The starting design is an antibody Fv modelled against a putative pre-16S rRNA nuclease from Verrucomicrobiales. Residues are numbered sequentially along each chain.

Target: MSDWIKAMGMDYGAARIGLAVSDDIGLLAHPLETVSAADPDRAAGRIAELVRERKTEDLVVGLPLHMDGGEGDAVTAVRRFVERLRPLLPAGVRVHERDERHSTRDAMAKLHAAGRTTKNTRKIIDQAAAVEILQGWLDQRAGG

Starting design: VH: EVQLVESGGGLVKPGGSLKLSCAASGFTFESYAISWVRQTPEKRLEWVAMIQVLINKKYYPDSVKGRFTISRDNAKNTLYLQMSSLRSEDTAMYYCARYPGLRWFDYWGQGTLVTVSS VL: DIQMTQSPASQSASLGESVTITCLASQTVRKGLAWYQQKPGKSPQLLIYALSTRADGVPSRFSGSGSGTKFSFKISSLQAEDFVSYYCQQVWGRLFTFGGGTKLEIK

Backbone model:
């Protein structure tokens, strides 16, 4: 049995994919990396590499549901990317889908835009979304 | 060189309010979760609040939940603790401490003293 | 919450002796245990993390061990600067909790 909790969060987007990683105790999510989604195969390969390097056991993926709970093209795109990624993942890695209808992504973008450079702000927003996705999963698993 | 400097402590009557500040320098403040930890006159260490990196998620033990609010201003590299409905058992030295993602508080400030007394 | 019971609360010892401080957790914390040193008038400093790993710059006379719920912190060959206070901390549970502390005093 692992002495540590090893999880990653993923915020998939058509242009960029934000990644987060848990601390070893599974309390806090931290930013990890932003990966270009321009070449889906290269993106999946990079994410699988990170999963192997960090010995990730759980991958938490945000689902951009409509506010009424319906699924649209964005959910389909996320799931298609996960299908591309899954054969590359180490055996035993669990993939979880997490509802992000109430994420603070847009609020974070507005707060950071008011005084940040475009490159640094975009990178922070992508990773913050992944942190929010992973943190929600960690909080539910630990206490709720 | 990482520095954390607390301020805002003082004497306050029970039921009163006080706002603590922690000025940070020497690191990218917005990339770290930061906590408040207090040390009572009996020298017990108690974690009292934490605010997540990059997102506005906040955590508290039951002993202060509803009375204390942690917040951060990343533009000013400053962490805050708004304390209200203060009780004598809240008397302590209050430290801010950086959480580096390795589950340990690697840098602590020097503390600010809060005394709650009639 | 995971309760941490640290013993002894105080300990007298002479220069060059060895001392052992114990922390008992109310539930397993696996390797999620740290030890801190606190000098008078100063904030705590991290000595040991992940049960037995010394933080950078910490002398080898400091060591940590244990498993599950029972943990030990040992100082070998006590130096004058070691007569200060020590705390354990668990970081496995949802809330961080500390032991009650041990004050080490010179005889």

Heavy-chain CDR-H2 lies across the target's A29–P31 strand and the helix bearing A128, V131 and Q135. CDR-H3 reaches target D23 and H30, while the light chain covers target loop residues including W4, I25 and L27. All structures and binding effects here are computed, not measured.

The first variant combines heavy-chain Y59→H with light-chain R30→K. The tyrosine rests against target Q135 and hydrogen-bonds to D139; the arginine lies on target D3 and bonds to the backbone of S2. The pair is predicted to diminish binding sharply. No reliable pose emerges, so it is only an inference that these shorter side chains cannot reach the same partners.

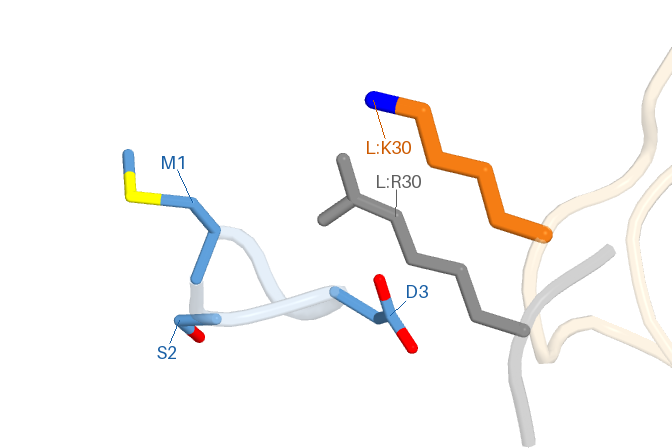
Light-chain R30→K near target M1, S2 and D3, with the old side chain gray, the new one orange and target residues blue. Here and below, any dashes link polar atoms that lie close in one sampled model; some don't hold up in repeat predictions, and the text doesn't count them.

Heavy-chain R103→L and light-chain R94→L replace one arginine with no stable target contact and another that grazes target L27 and G143. Predicted binding diminishes. The complex cannot be modelled with confidence, and the sparse original contacts do not explain the loss.

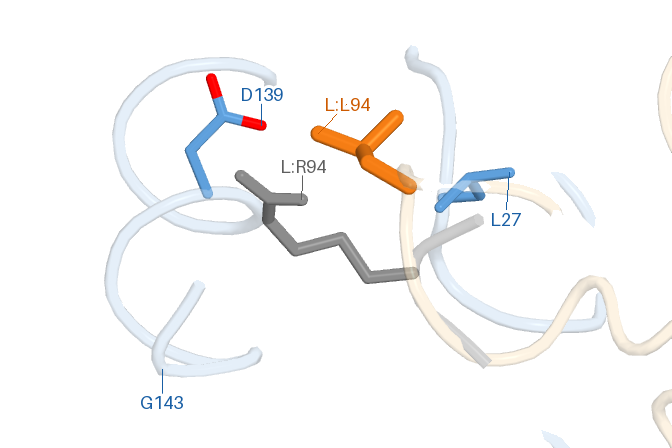
Light-chain R94→L beside target L27, D139 and G143.

Next, heavy-chain V53→W enlarges a residue resting on target P31, and light-chain R30→I removes the group that bonds to target S2. Together they are predicted to diminish binding greatly. There is no dependable pose, but crowding by tryptophan and loss of the hydrogen bond are both plausible causes.

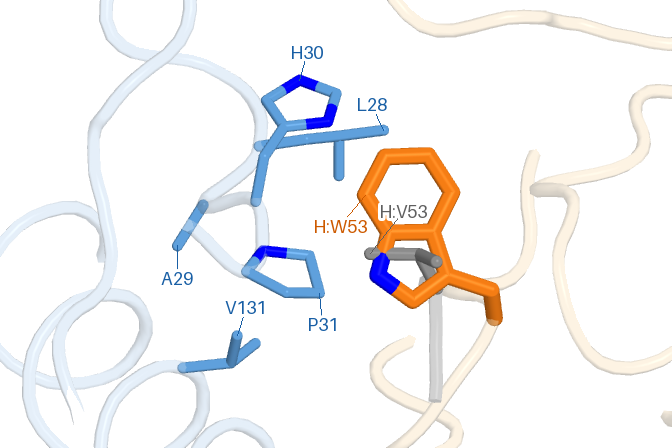
Heavy-chain V53→W near target H30, P31 and V131.

Heavy-chain I55→V trims a side chain seated on the target helix at A128, V131, E132 and Q135, while light-chain R94→E reverses a charge near target L27. Computed binding diminishes steeply. Without a trustworthy structure, poorer helix coverage cannot be separated from possible repulsion by nearby target D139.

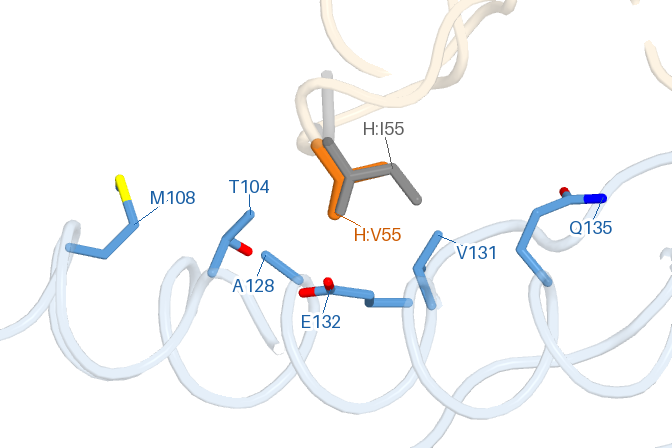
Heavy-chain I55→V against target A128, V131, E132 and Q135.

Heavy-chain G101→L adds a side chain where glycine only brushes target D23 and H30, and light-chain R94→G removes the one skimming target L27. Predicted binding is essentially unchanged. The leucine settles against target V21, D23 and H30, while the new glycine stays near L27. The swaps may each be neutral or may offset one another.

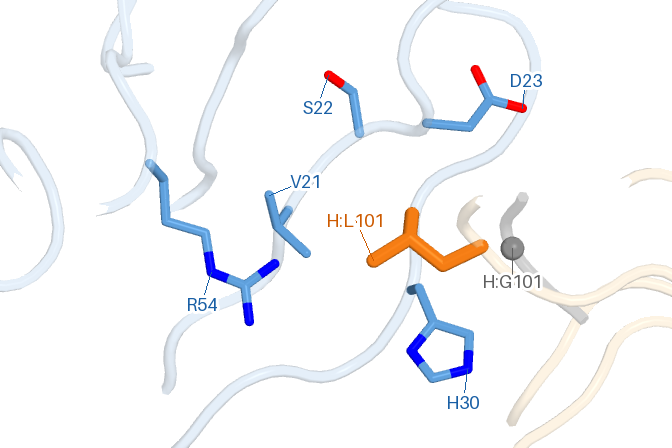
Heavy-chain G101→L with target V21, D23 and H30.

Another variant pairs heavy-chain V53→M, over target P31, with heavy-chain Y99→L. The tyrosine hydrogen-bonds to target D23 and lies against L28 and H30. These swaps are predicted to diminish binding. The pose is uncertain, although leucine cannot supply the hydroxyl and methionine may be too long for its site.

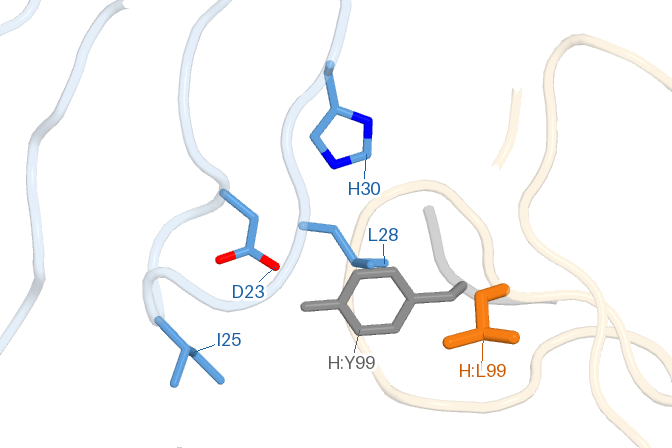
Heavy-chain Y99→L among target D23, I25, L28 and H30.

Heavy-chain G101→E puts an acid where glycine skirts target D23 and H30, and light-chain A50→L enlarges a residue touching target W4. Modelled binding holds about level. The glutamate meets target H30 and forms a salt bridge with R54, and the leucine stays on W4. Heavy-chain Y99, however, loses its packing against target D23, which may cancel any gain.

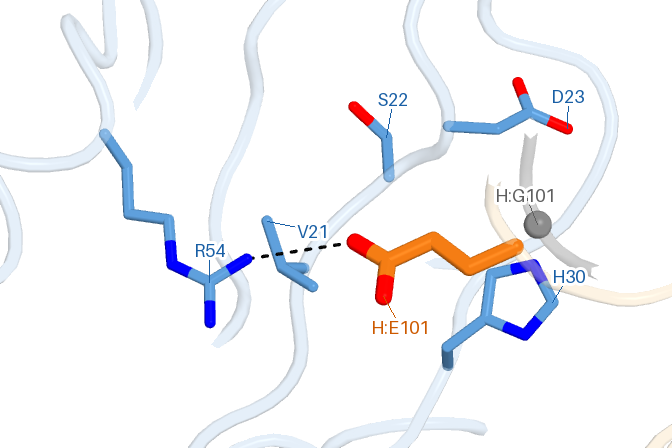
Heavy-chain G101→E near target D23, H30 and R54.

Still on the starting design, heavy-chain V53→A shrinks the residue on target P31, and heavy-chain N56→D alters one with no lasting target contact. This variant is predicted to boost binding, and it becomes the current lead. The alanine only grazes target P31 and V131, and the aspartate finds no steady partner. Heavy-chain Y59 trades target D139 for L28, heavy-chain W104 gains target W4, and light-chain K31 leaves target D3. A smaller residue may let the Fv settle differently, though neither swap is tested alone.

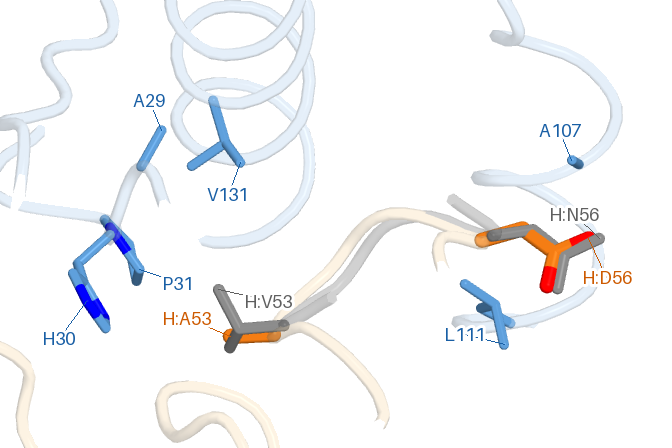
Heavy-chain V53→A and N56→D with target P31, A107, L111 and V131.

On this lead, heavy-chain G101→I replaces a glycine lightly touching target D23, D24 and H30, and light-chain G93→S replaces one without a stable contact. The result is a predicted boost in binding, so both swaps carry forward. Isoleucine covers target strand residues V21 and H30, and serine brushes L27. Light-chain R94 gains a hydrogen bond to the target L27 backbone and heavy-chain A53 closes onto target P31, although heavy-chain Q52 slips off target L28. Nonpolar burial and a better-placed CDR-L3 could both contribute.

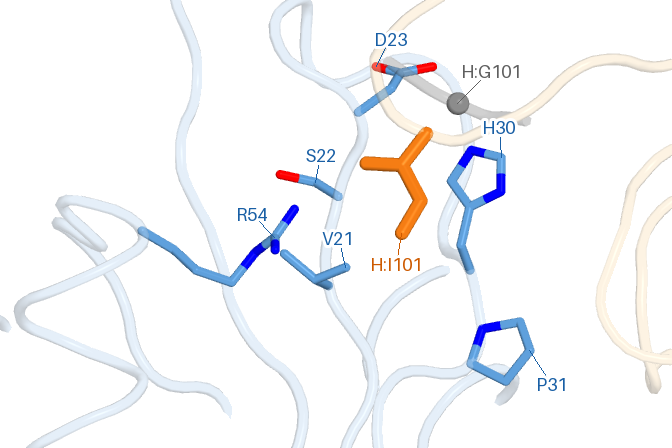
Heavy-chain G101→I beside target V21, D23 and H30.

Heavy-chain K57→R modifies the salt bridge to target D139, alongside heavy-chain R103→L at a position with no steady partner. Predicted binding stays much the same, and the current lead stands. The new arginine bridges target E132 and D139 and lies on Q135, the leucine reaches D23 and I25, and heavy-chain I55 adds target A128. The cost of stripping water from charged groups may offset these extra contacts.

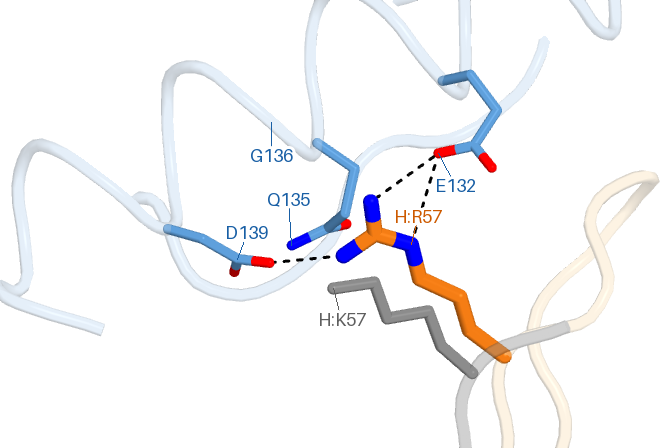
Heavy-chain K57→R facing target E132, Q135 and D139.

Heavy-chain Q52→S and I55→V both shorten CDR-H2 side chains. The glutamine hydrogen-bonds to target Q135 and the A29 backbone; the isoleucine covers target M108, V131, E132 and Q135. Binding is predicted to diminish severely. Serine holds no contact, valine covers target A128, V131 and E132 but misses M108 and Q135, and heavy-chain L54 loses target H112. The loop probably needs the longer side chains to span strand and helix.

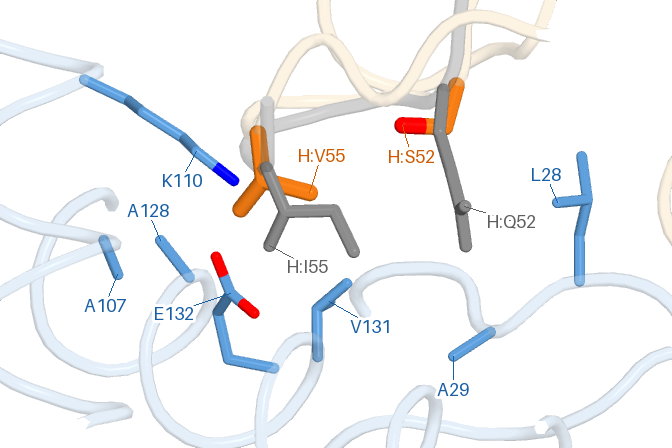
Heavy-chain Q52→S and I55→V near target A29, A128, V131 and E132.

Heavy-chain S31→L enlarges a residue just reaching target P31. It comes with light-chain R94→I, at an arginine that now lies on target L27, bonds to its backbone and pairs with D139. The combination diminishes predicted binding. Leucine rests on target P31 as heavy-chain A53 loses that contact, and isoleucine keeps only the packing against L27. Losing the arginine's polar interactions is a likely cost.

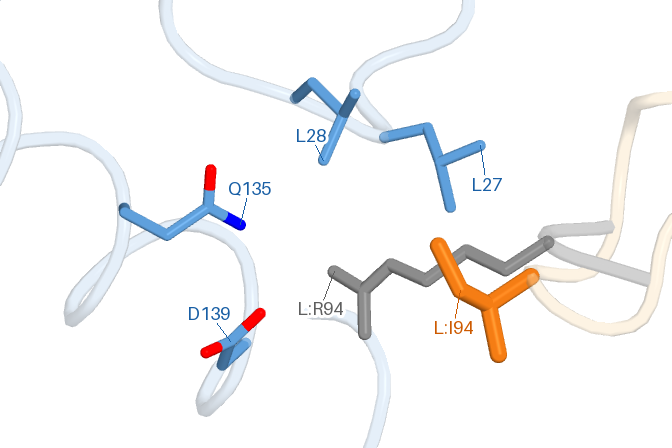
Light-chain R94→I with target L27, L28, Q135 and D139.

Heavy-chain R103→L, at the unengaged arginine, is next paired with light-chain W92→Y, whose tryptophan skims target I25 and L27. Computed binding hardly moves, and neither swap is kept. The leucine finds no stable partner and the tyrosine skims the same residues, suggesting tolerant positions.

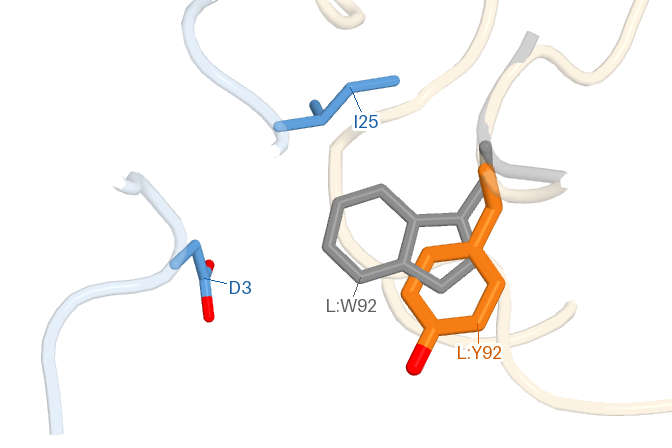
Light-chain W92→Y near target D3 and I25.

Heavy-chain L54→I reshapes a residue nestled among target P31, H112, Q127 and A128, whose backbone also bonds to H112. Heavy-chain Y59→M replaces the ring on target L28. These swaps are predicted to diminish binding strongly. Isoleucine touches target P31, I124 and A128 but not H112 or Q127, and methionine shifts to L27. Heavy-chain Q52 regains target L28, while heavy-chain A53 loses target P31. Branching nearer the backbone may spoil the fit, though the missing ring could also matter.

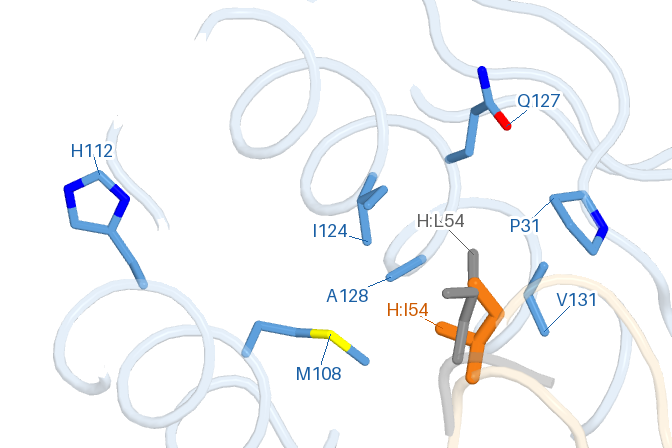
Heavy-chain L54→I among target P31, H112, I124, Q127 and A128.

Heavy-chain S31→L is also tried with heavy-chain L102→D; the serine and the old leucine make only glancing contact with target P31 and D24, respectively. This pair is predicted to boost binding and is kept. The new leucine lies on target P31, this time without heavy-chain A53 letting go, while the aspartate merely grazes target D24. Fuller coverage of the proline may help, but the contacts do not reveal what the aspartate contributes.

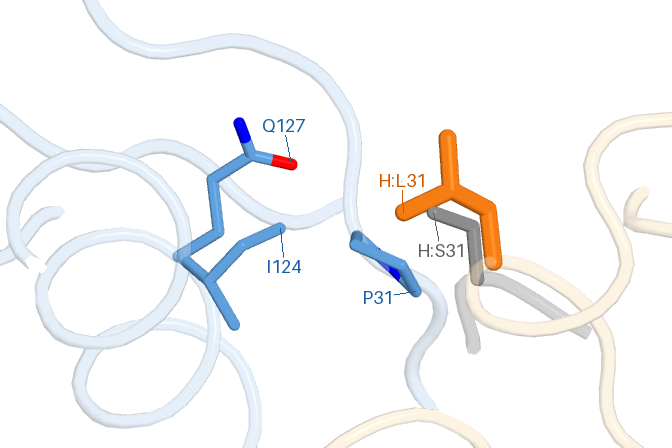
Heavy-chain S31→L beside target P31, I124 and Q127.

This variant is the best overall, carrying heavy-chain S31→L, V53→A, N56→D, G101→I and L102→D with light-chain G93→S. It is predicted to bind far better than the start, with moderate confidence in the modelled interface.

Final design: VH: EVQLVESGGGLVKPGGSLKLSCAASGFTFELYAISWVRQTPEKRLEWVAMIQALIDKKYYPDSVKGRFTISRDNAKNTLYLQMSSLRSEDTAMYYCARYPIDRWFDYWGQGTLVTVSS VL: DIQMTQSPASQSASLGESVTITCLASQTVRKGLAWYQQKPGKSPQLLIYALSTRADGVPSRFSGSGSGTKFSFKISSLQAEDFVSYYCQQVWSRLFTFGGGTKLEIK

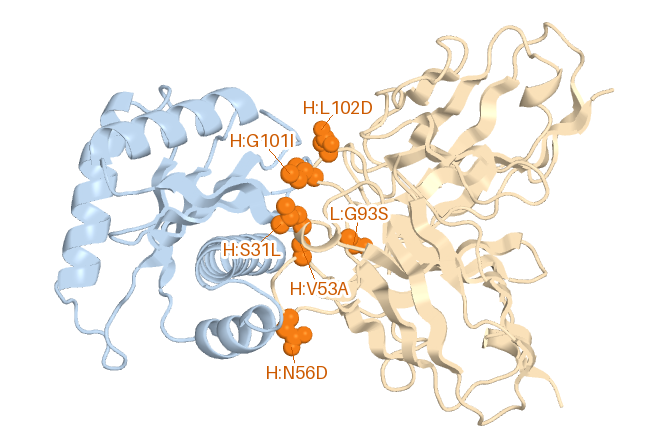
The final complex, with the target pale blue, the binder pale orange and side chains that differ from the start as orange spheres.

Against this target, the predictions favor a closely fitted CDR-H2: heavy-chain Q52 to hydrogen-bond with target A29 and Q135, and heavy-chain L54 and I55 to fill the nonpolar surface along the helices. Over the target strands at V21, H30 and P31, they favor a small residue at heavy-chain 53 and aliphatic ones at heavy-chain 31 and 101, although each arrives with a companion swap. Heavy-chain tyrosines 59 and 99 cover target L28, the latter also bonding to D23, while heavy-chain W104 and light-chain V91 and F96 meet the target's hydrophobic loop residues. Complementary charges complete the site, with heavy-chain K57 and light-chain R94 facing target D139 and heavy-chain E30 facing target R116.

As far as paired swaps can show, the predictions disfavor bulk at heavy-chain 53, shortening or rebranching heavy-chain 52, 54 and 55, and replacing those tyrosines or light-chain R94 once it is engaged. Even conservative swaps deserve caution in this core, and added contacts alone do not ensure better predicted binding.